# A three-helix minibinder and its interface with an SCP2 domain

Target sequence: MSLQSDAVFQKIIDGLKDNEAKAKSVNGVFLYKITKGGKVAKEWTLDCKNAKAYEGPAQGVKVDTTLTVADEDMVDIALGKLNPQAAFMKGKLKIAGNIMLTQKLAPLLKTDAKL

Starting binder sequence: SDEEILEEFREEEMELQERLDAGDEEAFEAIDELKDKYVRRLRRRPGGERAAEKVLAMFQIFLIAHEAAQLLRASQ

Folding the sequences together gives this model.
């Protein structure tokens, strides 16, 4: 099924290929569930640990964070029309997973910024 | 209310994100400290742990979105 957000994820795939080291510094596995009409229409796995992104559920890795968002809202977020934290507060973006990962990621991102 | 406190956090975080985007590297540390401040404030309130978890979720979303934006820019 072709969705508007497919183009967004294709650009993310391209970015991962061009920037493997930066992708791996994120050190996380993210599952995006894209909905249409209230039902999951497509899933994308962003396996930053291995600098890979693909359609479908995670393969060979454990998902750290799952994000659920409608197709149209994902596009609006990517275009900068919708702030993702505001979308979360409005219930348009759902996030689930191990919240302790955020505490592990923040120090890594600070260390990279110091370089 | 807890919801008002959450909206205060989101607004302050967004202002700091604008400073970070403008090259103020200290803004990243300020966002991290802001998150801790609001978590403590909410945890002092009766039933505030659920709202504190939302602050942590918004911070996680900020981290994910920040890295995604860097990857998208690098792809072009």
């Amino acid at each position: 099924m072709s969705l508007q957000s497919d183009a967004v994820f294709q650009k993310i795939i391209d970015g991962l290929k061009d920037n493997e080291a930066k992708a791996k510094s994120v050190n996380g596995v993210f599952l995006y569930k894209i909905t249409k009409g209230g039902k999951v229409a497509k899933e994308w796995t962003l396996d930053c640990k291995n600098a890979k992104a693909y359609e479908g559920p995670a393969q060979g890795v454990k998902v750290d964070t799952t994000l659920t968002v409608a197709d149209e809202d994902m596009v609006d977020i990517a275009l900068g029309k919708l702030n993702p934290q505001a979308a979360f507060m409005k219930g348009k973006l759902k996030i689930a997973g191990n919240i302790m990962l955020t505490q592990k990621l923040a120090p890594l991102l600070k260390t990279d910024a110091k370089l | 209310s807890d919801e008002e406190i959450l909206e205060e956090f989101r607004e302050e975080e967004m202002e700091l994100q604008e400073r970070l985007d403008a090259g103020d590297e200290e803004a990243f540390e300020a966002i991290d400290e802001l998150k801790d401040k609001y978590v403590r404030r909410l945890r002092r309130r009766p039933g505030g742990e659920r709202a504190a978890e939302k602050v942590l979720a918004m911070f996680q979303i900020f981290l994910i979105a920040h890295e995604a934006a860097q990857l998208l820019r690098a792809s072009q």

The target was an SCP2 domain-containing protein from Eumetazoa. The 76-residue binder laid its helix 3 along a largely hydrophobic surface that included target F30, F88, I95 and L109. Binder helix 1 met target Q85, A86 and M89, while helix 2 met target L109 and K110.

All structures and outcomes here were predicted, with no affinity measurements behind them. Each candidate made one substitution in the best design so far and was compared with it.

## Helix 1 and the surface around target Q85

The first candidate, R10->L, replaced a binder arginine that rested against target Q85 and A86. It came out far ahead in the prediction and was carried forward. Leucine touched the same residues, while binder E13 gained a hydrogen bond to target Q85. The arginine had formed no salt bridge with the target, so a compact hydrocarbon probably covered this patch without the cost of partly burying a charge.

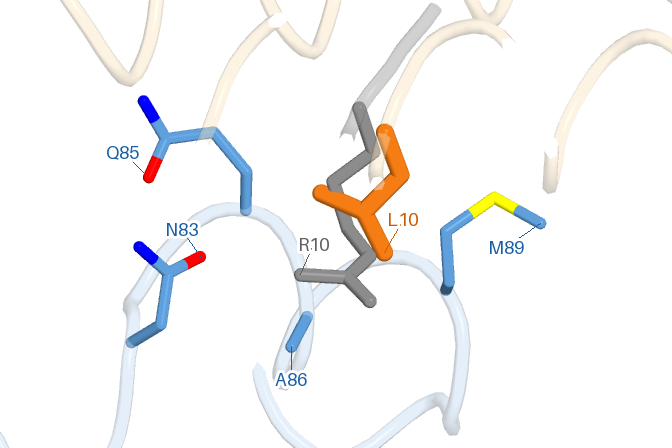
R10->L beside target N83, Q85, A86 and M89, with the old side chain gray, the new one orange and target residues blue. In every panel, a dashed line is a polar contact in that particular model; the text counts only contacts that most of the models share.

E13->S then changed the glutamate that made that hydrogen bond to target Q85. The result was a predicted gain, and the substitution was kept. Serine only grazed Q85, although later models showed a hydrogen bond, and binder M58 and F62 made new contacts with that glutamine. A smaller, uncharged neighbor may have let Q85 settle against helix 3.

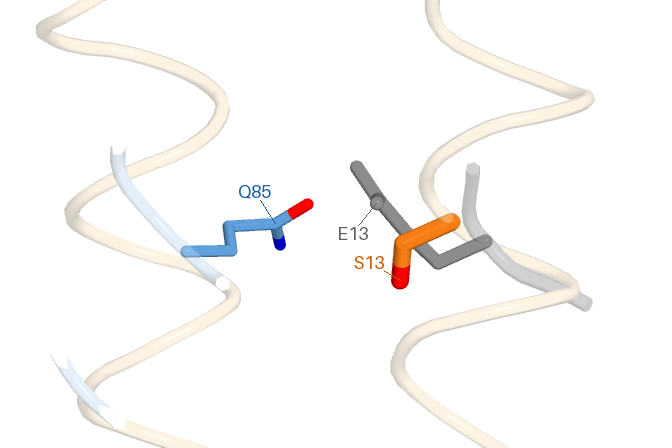
E13->S beside target Q85.

F9->L altered a binder phenylalanine that scarcely reached target Q85. The predicted loss was large. No reliable bound arrangement emerged, so there were no new contacts to interpret. The ring may have supported the binder's own fold, a role that target contacts would not reveal.

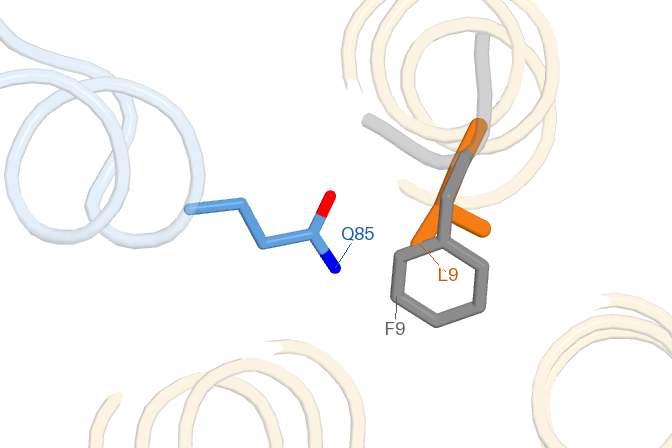
F9->L near target Q85.

In M14->S, the binder methionine lying against target N83 became a serine. This candidate fell far behind in the prediction. Serine hardly touched N83, which suggested that the position needed a longer side chain to reach this target loop.

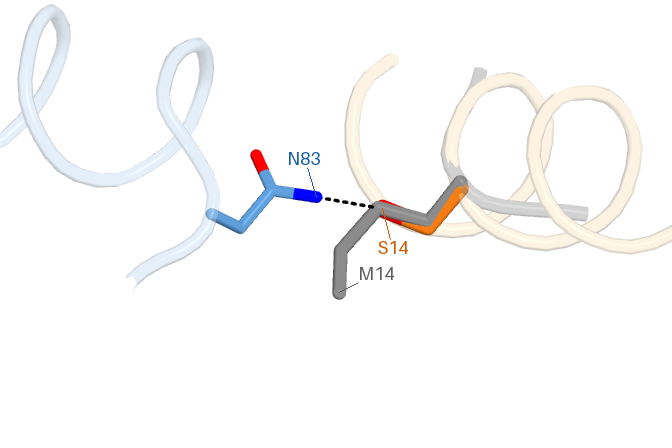
M14->S beside target N83.

## Helix 2 and target L109 and K110

F28->R put arginine in place of a binder ring that leaned on target L109 and K110. It came out behind in the prediction. Arginine still touched L109, hydrogen-bonded to its backbone and formed a salt bridge with target D112. Polar bonds must compete with water, and these probably did not repay the loss of hydrophobic packing.

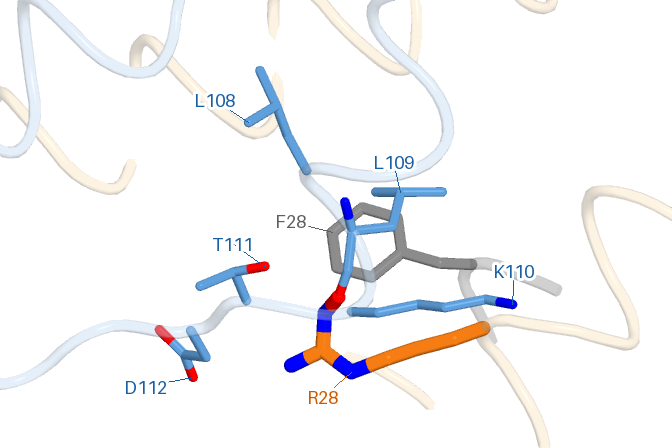
F28->R with target L108, L109, K110, T111 and D112.

Next door, E29->Q removed the charge from a binder residue salt-bridged to target K110. The prediction was essentially unchanged, so the best design so far still carried only R10->L and E13->S. Glutamine hydrogen-bonded to K110, apparently an adequate replacement for the charge pair.

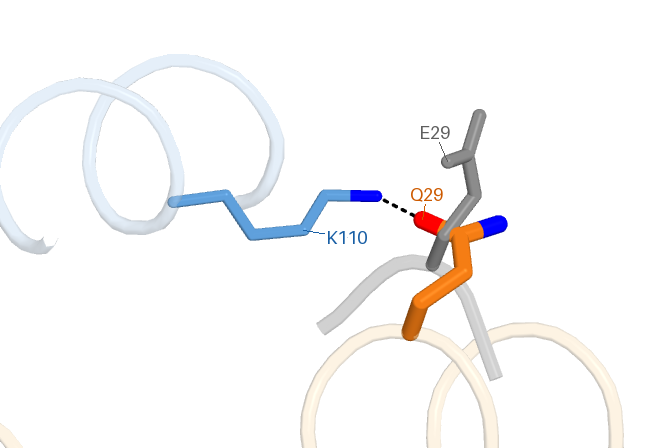
E29->Q beside target K110.

## The surface beneath helix 3 and its edges

A65->F placed a ring where a helix 3 alanine had touched only target P84. It brought a predicted gain and joined the best design so far. Phenylalanine retained P84 and also reached target M74, I77 and L93. It seemed to fill a hydrophobic hollow that a methyl group had left mostly empty.

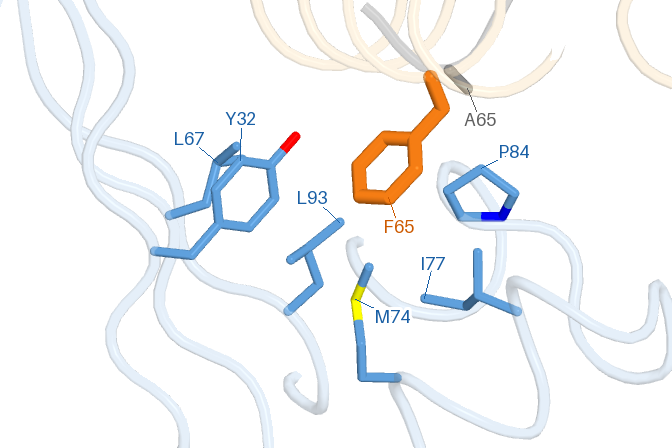
A65->F among target Y32, L67, M74, I77, P84 and L93.

Q76->N shortened the binder's C-terminal residue, which had no lasting contact with the target. The candidate came out level in the prediction and was set aside. Asparagine found no steady partner either, which probably explained the indifference.

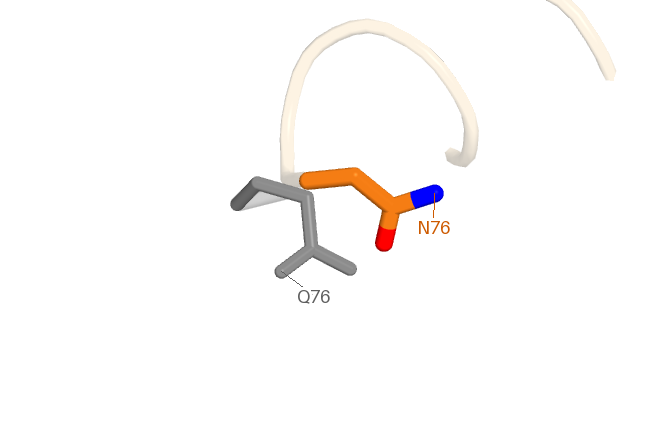
Q76->N, with no target residue close enough to be drawn.

Q60->L replaced a binder glutamine that hydrogen-bonded to target T65 and the backbone of N98 while touching I95 and T102. There was no clear predicted change, and glutamine stayed. Leucine lost both bonds but kept the packing. The bonds may have been worth little more than the cost of taking the amide out of water.

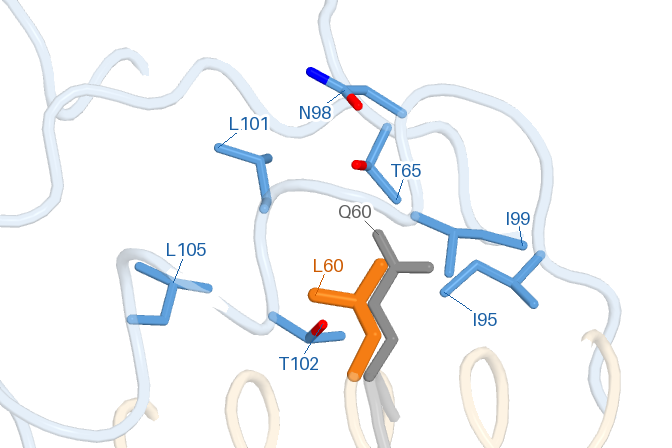
Q60->L with target residues including T65, I95, N98 and T102.

On helix 2, D32->E lengthened a binder aspartate that formed a salt bridge with target K110. The prediction held steady, and the substitution was not kept. Glutamate merely brushed target A106 and K110, suggesting that this salt bridge had contributed little.

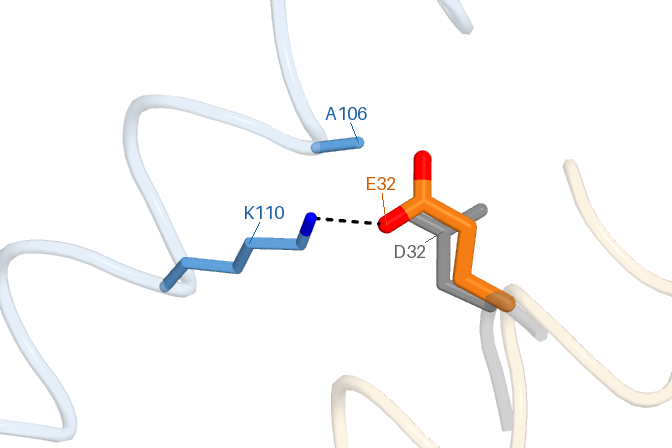
D32->E near target A106 and K110.

Back on helix 3, L63->M changed a leucine nestled among target T102, L105, A106 and L109. The two versions were about even in the prediction, so leucine remained. Methionine kept all of these neighbors except T102, and either hydrophobic chain appeared to suit this face of the target helix.

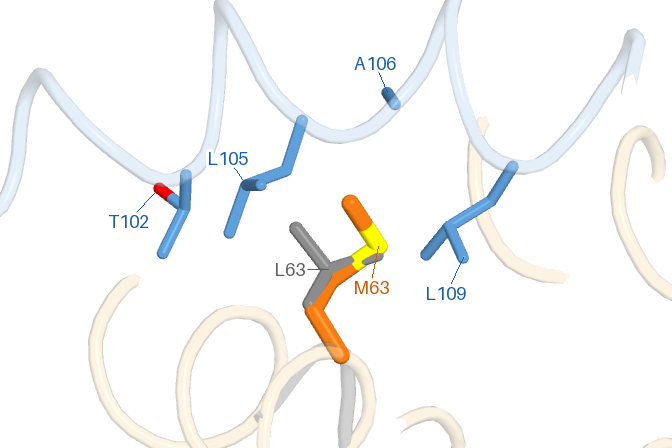
L63->M against target T102, L105, A106 and L109.

M58->L made the reverse exchange at a binder methionine that lay against target Q85, F88 and M89, with a backbone hydrogen bond to Q85. A large predicted loss followed. Leucine kept those contacts, so they did not explain the result. However, binder L10 lost touch with target A86 and M89, and binder S13 lost its hydrogen bond to Q85. The branched leucine may have fitted less well than flexible methionine and disturbed the seating of helix 1.

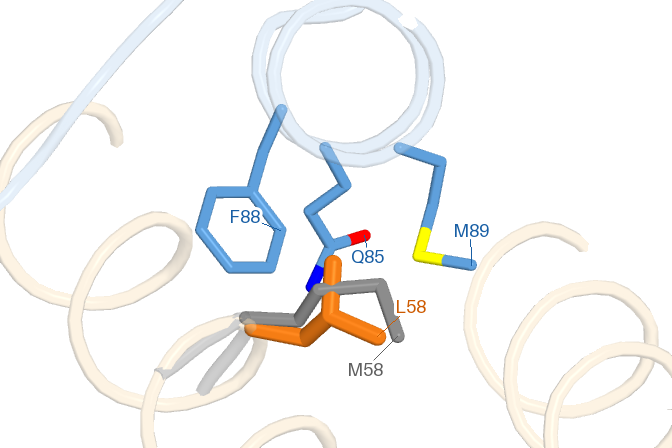
M58->L against target Q85, F88 and M89.

K54->T shortened a binder lysine that rested on target F88. It produced neither a predicted gain nor a loss and was left out. Threonine only skimmed target F88 and M89, so the lysine's contact was probably dispensable.

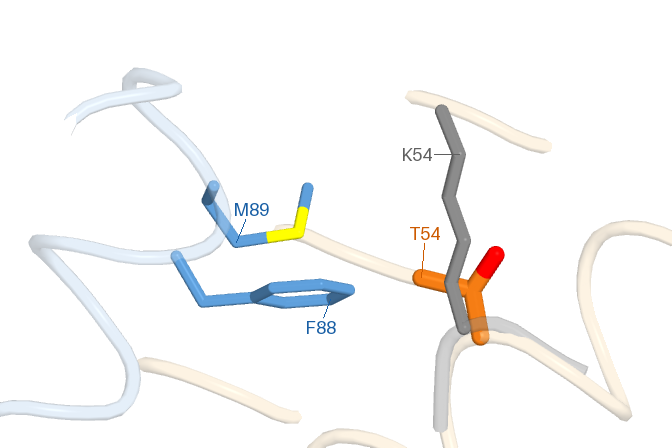
K54->T near target F88 and M89.

## The patches around target V26, I95 and L109

E67->F exchanged a helix 3 glutamate, then touching only target V26, for an aromatic ring. The candidate came out ahead in the prediction and became the best design so far. Phenylalanine contacted target K22, A23, V26, C48 and L109. This mostly nonpolar pocket, to which lysine could contribute its hydrocarbon stem, likely suited a ring better than a carboxylate.

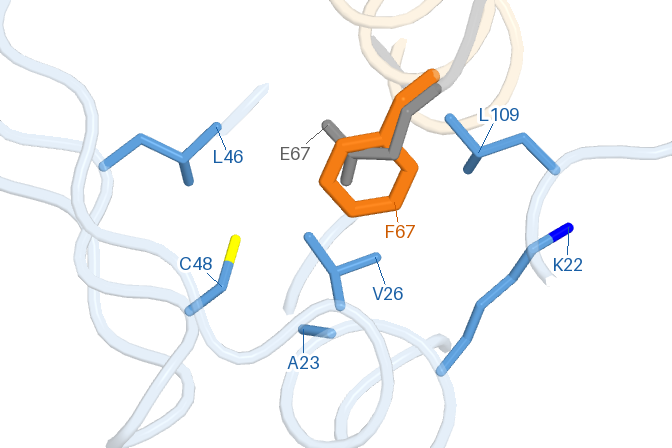
E67->F among target K22, A23, V26, L46, C48 and L109.

I61->V trimmed one carbon from a binder isoleucine surrounded by target P84, Q85, F88, L93 and I95. The predicted outcome was a near tie, and isoleucine was retained. Valine reached the same residues, with some contacts shifting elsewhere, so the smaller branched side chain seemed sufficient.

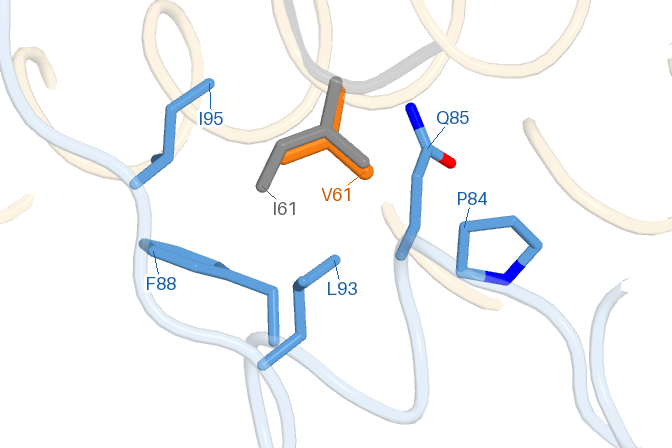
I61->V among target P84, Q85, F88, L93 and I95.

With H66->Y, a binder histidine lying on target L109 became tyrosine. The prediction hardly moved, leaving histidine in place. Tyrosine also lay on L109, and its extra bulk apparently found nothing useful to engage.

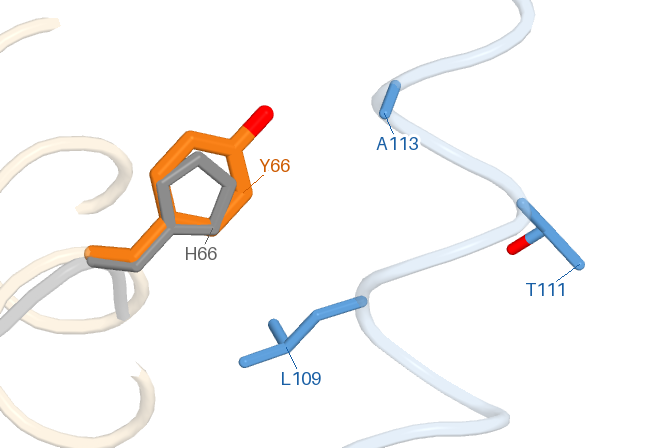
H66->Y near target L109, T111 and A113.

Q60->M returned to the binder glutamine bonded to target T65 and the N98 backbone, now also touching I95 and I99. This candidate drew level in the prediction and was not adopted. Methionine gave up the hydrogen bonds and lay against target I95, L101, T102 and L105. As with leucine, nonpolar contact seemed a roughly even trade for polar bonding.

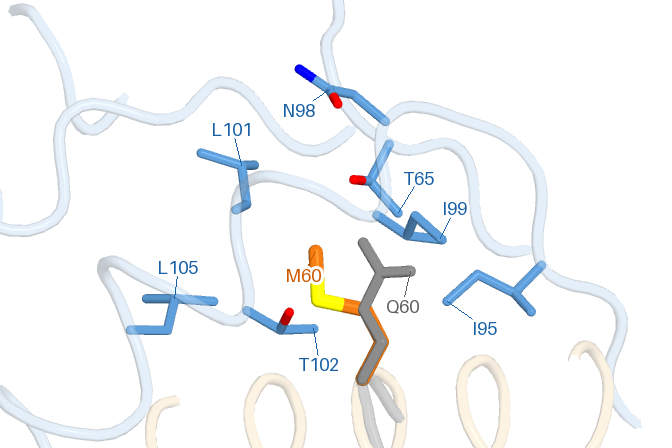
Q60->M with target residues including T65, I95, N98, L101, T102 and L105.

F28->M replaced the helix 2 ring, which by then touched target A106, L109 and K110. Predicted binding was about the same, and phenylalanine stayed. Methionine held on to L109 and K110. Taken with the arginine result, this suggested that hydrophobic character mattered more here than aromaticity.

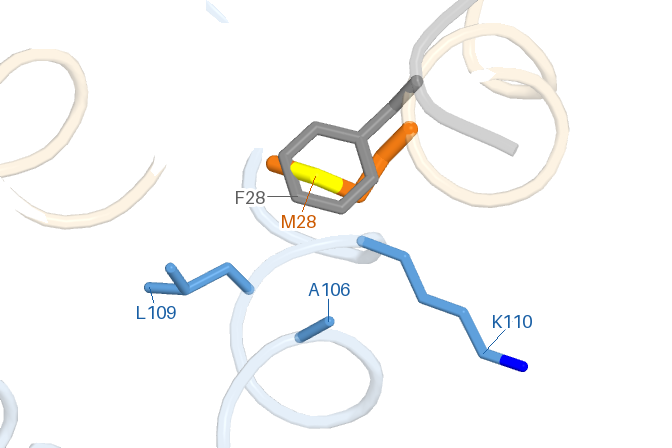
F28->M beside target A106, L109 and K110.

## The interface as a whole

The best design overall combined R10->L, E13->S, A65->F and E67->F. It came out far ahead of the start in the prediction, with a confidently modelled interface.

Final binder sequence: SDEEILEEFLEESMELQERLDAGDEEAFEAIDELKDKYVRRLRRRPGGERAAEKVLAMFQIFLIFHFAAQLLRASQ

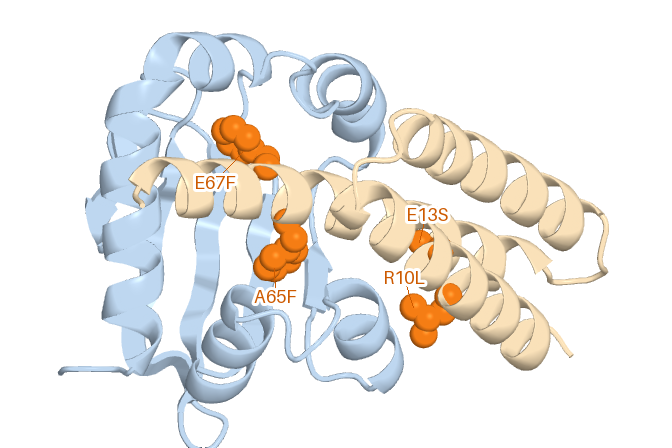
The final complex, with the target pale blue, the binder pale orange and the side chains that differ from the start as orange spheres.

The predictions favored a broad hydrophobic face on binder helix 3. Phenylalanine suited position 65, toward target M74, I77 and L93, and position 67, toward target A23, V26 and C48. Methionine was preferred at 58, while 61 and 63 each accepted another nonpolar side chain. On the binder's flanks, the predictions favored leucine at 10, a small neutral residue at 13, the reach of methionine at 14 and a sizeable hydrophobic residue at 28. Binder positions 29, 32, 54, 60, 66 and 76 tolerated the substitutions tried, even where polar bonds disappeared.

By the same predictions, the choices to avoid in the binder were arginine at 10 or 28, glutamate at 13 or 67, very short side chains at 14 or 65, and the seemingly mild exchange of F9 or M58 for leucine.